Student: What is the starting design, and how does it sit on its target? These are the sequences.

Target, a methylated-DNA--protein-cysteine methyltransferase from Bacteroidota, or possibly one domain of it: MNEVFKQQVWEITKLVPKGRVTSYGAIAKAVGFPNHSRHVGKAMGGCPKDVPAHRVISSSGTLSVPEFQVKLEAEGIEVENFRIKNFRKLFWNPLDEL

Starting minibinder, 94 residues: SKEERQAVEDFRQLFRAASVELAKDPTEANMNKQLRKLAKIGEKHSGVLTPDLVQGLKNFFKIFMRKALSGEITFDEAEELFIEYVRSAIASHN

Here is the predicted structure of the unmutated complex.
């Protein structure tokens, strides 16, 4: 189960478009386990290089991984004090978008 | 259990039939028609699947079917990936 869960998290994460972001909780819900947002976070820590982990952040719009700011800014996302500006507008919810 | 095996078989039969229909008519309207059939199977087996897991089934049905329709993987490969998710979802409920 843990390995299947990680693979499904990665599959959804690969669908997050450049210039958009989603949350750990939104991915957890989309995989069918809404209470597993912390497990989604752990899956990001070991993800393959083709998984855009920098597009998955807290539901508050705050980055916990400082090096993701550069990657997000390269995609045209404004970040100030580790917070995504216009987070609500840039939010990609897999339940709405898939 | 017997219900768990029946649920897996119902989802496999749906995916297989849907593959034939979507290969002929890959419209969003037809995808939504197949997803409504999937939801009915989820309701039939509500004893082994939560509403959250049924939403996950819908999401992965779309993901794997679209991979097959685009040619990234075969329909047989997509069916097995989907059934792997179905089995995992049912196991987590118990």
């Amino acid at each position: 189960m843990n390995e299947v869960f990680k693979q499904q998290v990665w599959e959804i994460t690969k669908l997050v478009p450049k210039g958009r972001v989603t949350s750990y909780g939104a991915i957890a819900k989309a995989v069918g386990f809404p209470n597993h947002s912390r497990h989604v976070g752990k899956a990001m820590g070991g993800c393959p290089k083709d998984v855009p982990a920098h597009r998955v952040i807290s539901s508050s719009g705050t980055l916990s991984v400082p090096e993701f700011q550069v990657k997000l800014e390269a995609e045209g996302i404004e970040v100030e004090n580790f917070r995504i500006k216009n987070f609500r507008k840039l939010f990609w919810n897999p339940l709405d978008e898939l | 259990s017997k219900e768990e095996r029946q649920a897996v078989e119902d989802f496999r039969q749906l995916f297989r039939a849907a593959s034939v229909e979507l290969a002929k008519d890959p419209t969003e309207a037809n995808m939504n028609k197949q997803l409504r059939k999937l939801a009915k199977i989820g309701e039939k087996h509500s004893g082994v699947l939560t509403p959250d897991l049924v939403q996950g089934l819908k999401n992965f049905f779309k993901i794997f079917m679209r991979k097959a329709l685009s040619g990234e993987i075969t329909f047989d490969e997509a069916e097995e990936l989907f059934i792997e998710y179905v089995r995992s979802a049912i196991a987590s409920h118990n």

Tutor: All structures and effects on binding here are computed by a model, not measured. The binder meets the target with its third and fourth helices. On helix 3, F60 rests against the target's Q8, I12 and V31, I63 touches target L15, and K67 forms a salt bridge with target E11. On helix 4, E84 and S88 lie against target V4, Y85 meets target Q8 and V31, and S92 touches target F33.

Student: With that as the parent sequence, what does F60->Y + K62->L + Y85->N do?

Tutor: This variant underperforms badly in silico. In the parent sequence, binder K62 hydrogen-bonds to the backbone of target L98, and binder Y85 to the backbone of target V31. A leucine side chain cannot make such a bond, asparagine is much shorter than tyrosine, and the ring at 60 gains a polar hydroxyl. The variant has no reliable predicted placement, however, and no single mutation can be blamed.

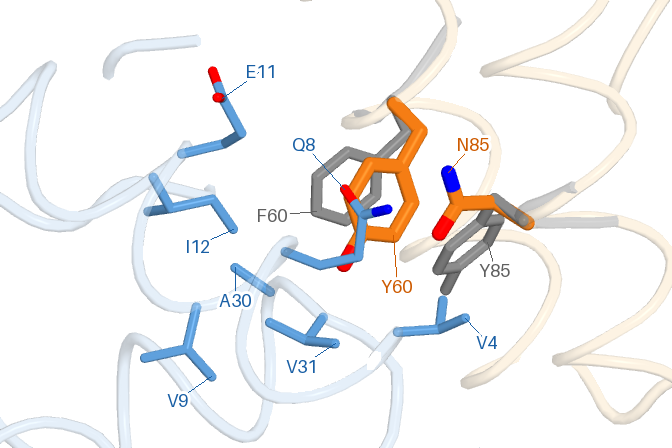
F60->Y and Y85->N, laid onto the parent sequence's pose near target Q8, I12 and V31, with old side chains gray, new ones orange and target residues blue. Each close-up shows one of several predicted models, with close polar atoms joined by dashes; only those that persist from model to model count as bonds in the text.

Student: What about G56->H?

Tutor: It is predicted to be very harmful. G56, on binder helix 3, only grazes target A30, V31 and G32. The histidine variant cannot be placed with confidence, but a reasonable inference is that the chains pass too close here to admit a bulky ring.

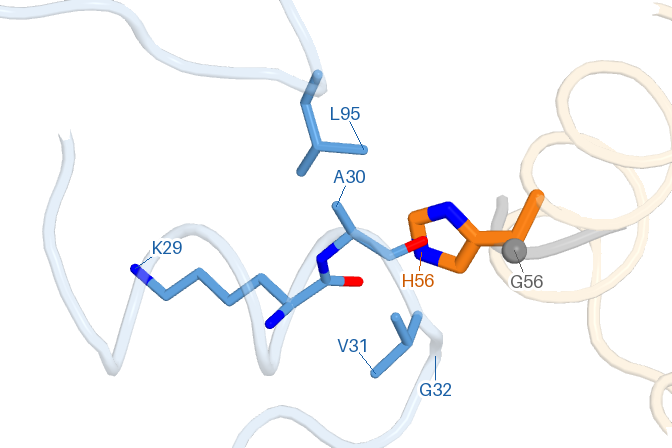
G56->H beside target A30, V31 and G32.

Student: How does D52->Q fare?

Tutor: It underperforms in silico. Both the old and new side chains on helix 3 rest on target P34, so the contacts do not explain the loss. Aspartate's negative charge or shorter reach may matter.

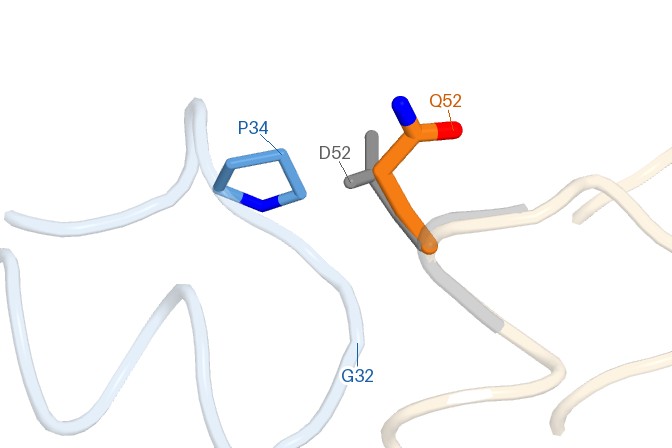
D52->Q with target G32 and P34.

Student: And K67->H?

Tutor: The prediction is that it does serious harm. The parent sequence's lysine pairs with target E11, whereas the variant's position on the target is uncertain. Histidine is shorter and mostly uncharged at neutral pH, so it probably cannot sustain that salt bridge.

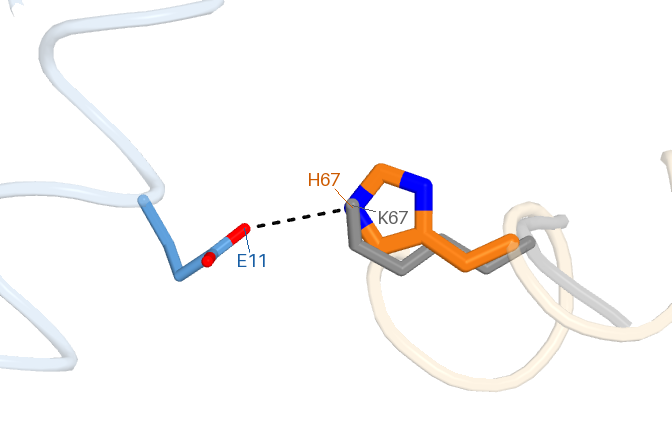
K67->H with target E11.

Student: What happens with N59->V?

Tutor: It outperforms the starting design in silico and becomes the parent sequence. N59, on binder helix 3, hydrogen-bonds to the backbone of target A30 and leans on target L98. Valine gives up that bond and lightly brushes target I12, A30, L95 and L98. These are all nonpolar, which suggests that a small hydrophobic side chain suits the spot better than an amide, even a hydrogen-bonded one.

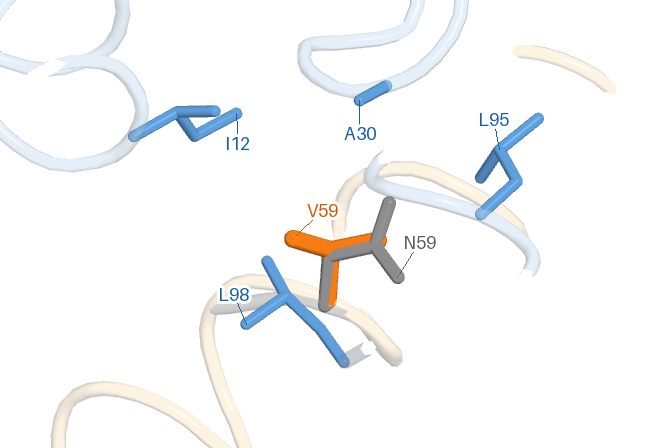
N59->V among target I12, A30, L95 and L98.

Student: What does S88->K do on helix 4?

Tutor: It is predicted to be harmful, so serine stays. Lysine touches target V4 just as serine does, leaving no obvious cause in the contacts. Perhaps a charge with no partner is costly beside this nonpolar residue.

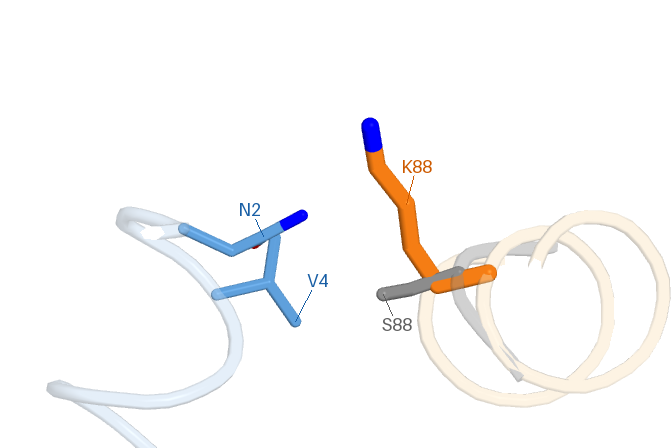
S88->K near target N2 and V4.

Student: How about K67->L?

Tutor: This one underperforms by a wide margin in silico. Leucine has no charge to offer target E11, and no dependable arrangement of the complex emerges. With histidine also faring poorly, the likely lesson is that binder position 67 needs a long, positively charged side chain.

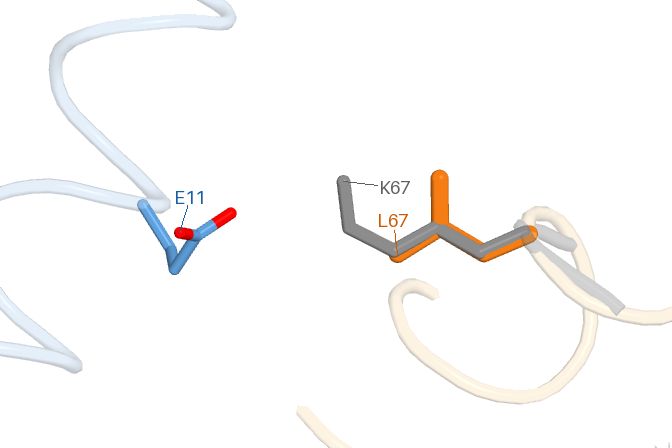
K67->L with target E11.

Student: What comes of F60->L + E84->R + Y85->F?

Tutor: Together they are predicted to be very harmful. Leucine at binder position 60 keeps target Q8 but loses I12 and V31. Arginine at 84 leaves target V4 and only skims Q7. Phenylalanine at 85 lies against target V4, Q7 and Q8, but has no hydroxyl to bond with the V31 backbone. Elsewhere, binder D52 gains contact with target G32, while binder K67 loses its salt bridge. Thinner packing at 60 and the broken charge pair are plausible causes, though the mutations' effects cannot be separated.

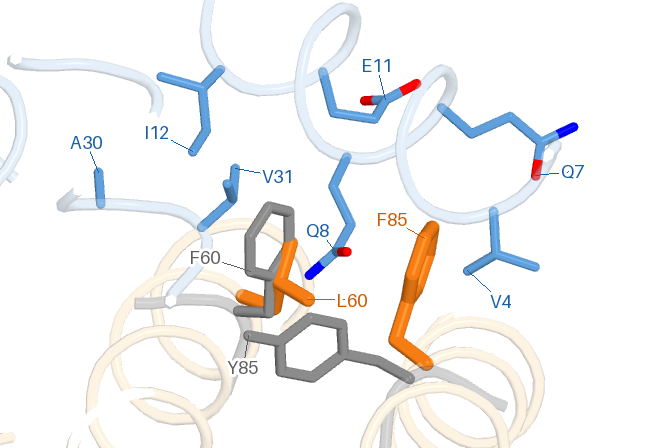
Y85->F and F60->L with target V4, Q7, Q8, I12 and V31.

Student: And S88->F?

Tutor: It is predicted to be helpful and joins V59 in the parent sequence. Where serine reaches only target V4, phenylalanine spreads across target N2, V4, F5 and F33. The ring probably covers a hydrophobic, partly aromatic patch that serine is too small to fill and lysine too polar to suit.

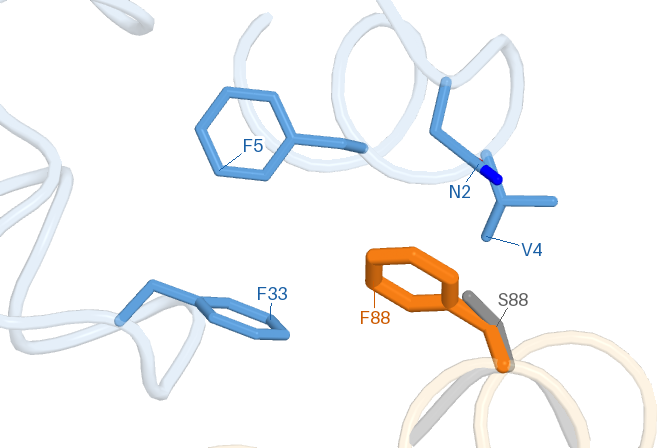
S88->F with target N2, V4, F5 and F33.

Student: What about its neighbor, with R87->K?

Tutor: That is predicted to be harmless, but brings no gain and is not kept. Although it sits on binder helix 4, neither side chain makes lasting contact with the target, and the positive charge is preserved.

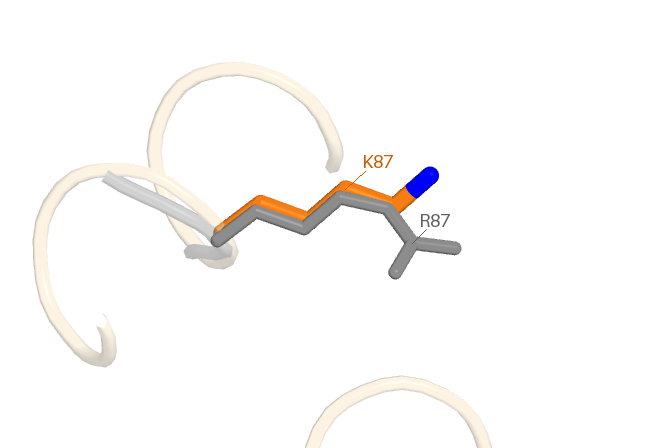
R87->K on the binder, with no target residue close enough to draw.

Student: How does D52->T compare with the parent sequence?

Tutor: It underperforms in silico. Threonine still touches target P34, so again the contacts give no explanation. Both a longer and a compact neutral replacement lose ground, which hints that aspartate's charge matters more than its size.

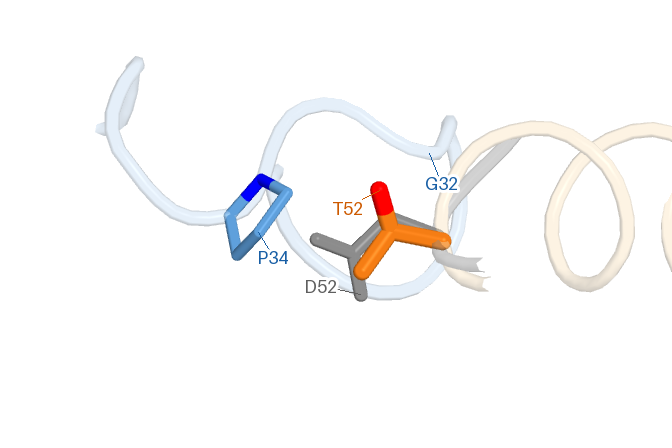
D52->T beside target G32 and P34.

Student: What is the effect of Q6->R + E84->R + Y85->N?

Tutor: The variant outperforms the parent sequence in silico, and all three mutations carry forward. Position 6, on binder helix 1, has no persistent target contact before or after, and R84 rests on target V4 as glutamate does. At 85, asparagine trades tyrosine's packing on target Q8 and its bond to the V31 backbone for a hydrogen bond to Q8. Binder F88 now reaches Q8 too.

The smaller residue at 85 may give the F88 ring room to settle, but no mutation can take the credit alone. Both Y85->N and E84->R also appear in earlier variants that underperform badly, so the surrounding sequence seems to matter.

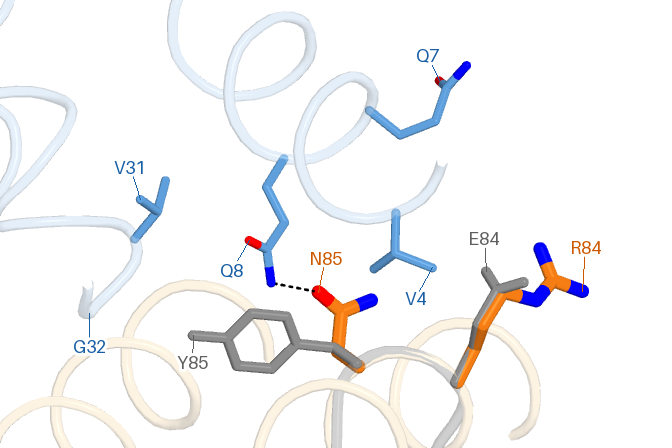
Y85->N and E84->R near target V4, Q7, Q8 and V31.

Student: What about Q55->R + G56->A + I73->M?

Tutor: The set is about neutral in silico, and the parent sequence stands. On binder helix 3, arginine at 55 loses glutamine's contact with target L95, alanine at 56 settles against target V31, and D52 picks up target G32. Position 73, in a binder loop, engages the target in neither form. Gains and losses may cancel, or each may be small. In this company, at least, position 56 seems to have room for a methyl group.

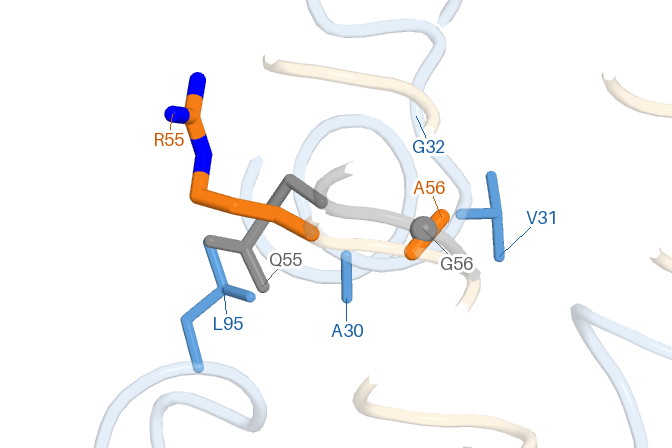
G56->A and Q55->R with target A30, V31, G32 and L95.

Student: And R84->V?

Tutor: It is predicted to be harmless, with no advantage, so arginine remains. Valine lies against target V4, as both arginine and glutamate can. This suggests that the binder does not depend on a positive charge at 84.

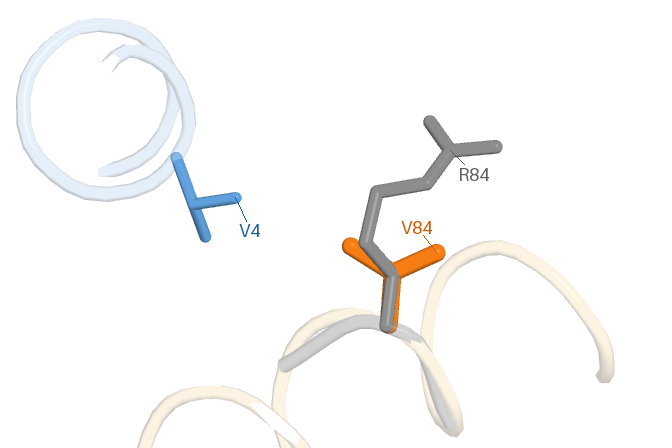
R84->V beside target V4.

Student: What does F60->Y do by itself?

Tutor: Alone, it is predicted to be harmful. Tyrosine keeps the contacts with target Q8, I12 and V31 and even adds a hydrogen bond to the Q8 backbone. Presumably that bond does not repay the cost of taking a hydroxyl out of water and into a largely nonpolar site.

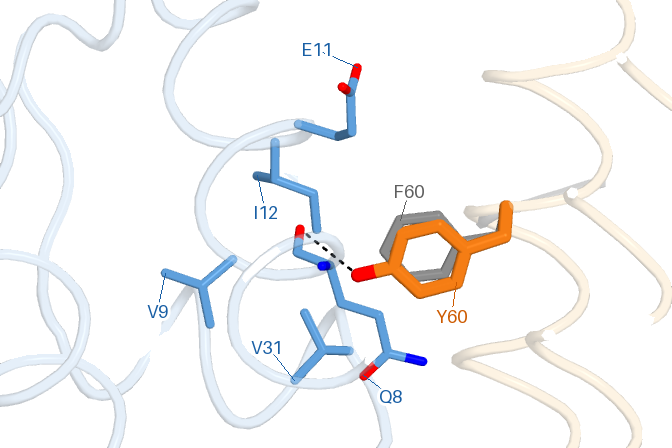
F60->Y among target Q8, I12 and V31.

Student: How does A17->E + V20->A + T50->S turn out?

Tutor: It performs about level with the parent sequence in silico and is not adopted. Binder positions 17 and 20 are on helix 1, and 50 is in a loop. None holds a stable contact with the target before or after, which fits the lack of change.

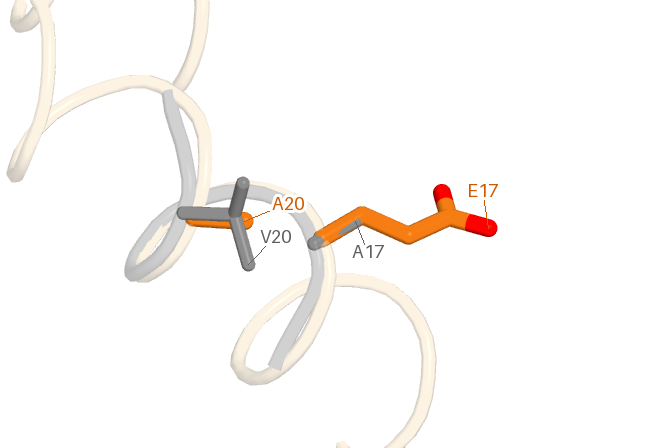
A17->E and V20->A on the binder, with no target residue near enough to show.

Student: Which design comes out best overall?

Tutor: The one carrying Q6->R + N59->V + E84->R + Y85->N + S88->F. It far outperforms the starting design in silico, and its interface is predicted with confidence, with binder V59 now resting against target I12.

Its sequence is: SKEERRAVEDFRQLFRAASVELAKDPTEANMNKQLRKLAKIGEKHSGVLTPDLVQGLKVFFKIFMRKALSGEITFDEAEELFIRNVRFAIASHN

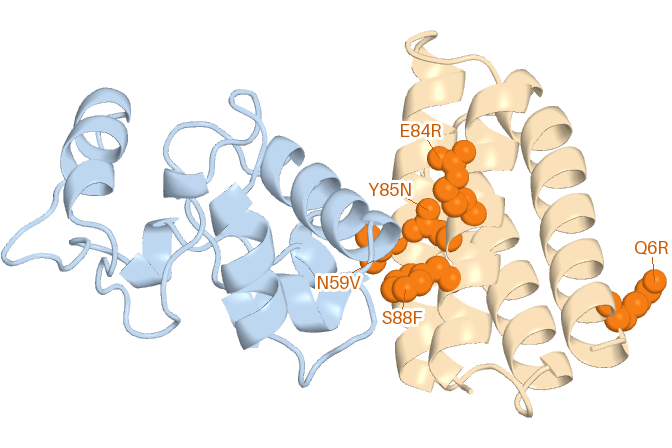
The whole final complex, with the target pale blue, the binder pale orange and the side chains that differ from the start as orange spheres.

Student: So what does this target want from a binder?

Tutor: The predictions favor a hydrophobic center with a few well-placed polar partners. On binder helix 3, that means phenylalanine at 60 against target Q8, I12 and V31, a small nonpolar residue such as valine at 59, and lysine at 67 to pair with target E11. Aspartate is preferred at 52, beside target P34, and 56 is best kept tiny. Binder K62 and I63 retain their contacts with target L98 and L15, though neither is examined alone.

On helix 4, the predictions favor an aromatic ring at 88 over target V4, F5 and F33. Alongside it, asparagine at 85 can hydrogen-bond to target Q8, although its benefit appears only in combination. Position 84 is more permissive, and mutations confined to sites off the interface change little.

They argue against bulk at 56, an uncharged residue at 67, glutamine or threonine at 52, lysine at 88, and tyrosine, or possibly leucine, at 60. On this target's nonpolar surface, a matching hydrophobic side chain is predicted to be worth more than an extra hydrogen bond.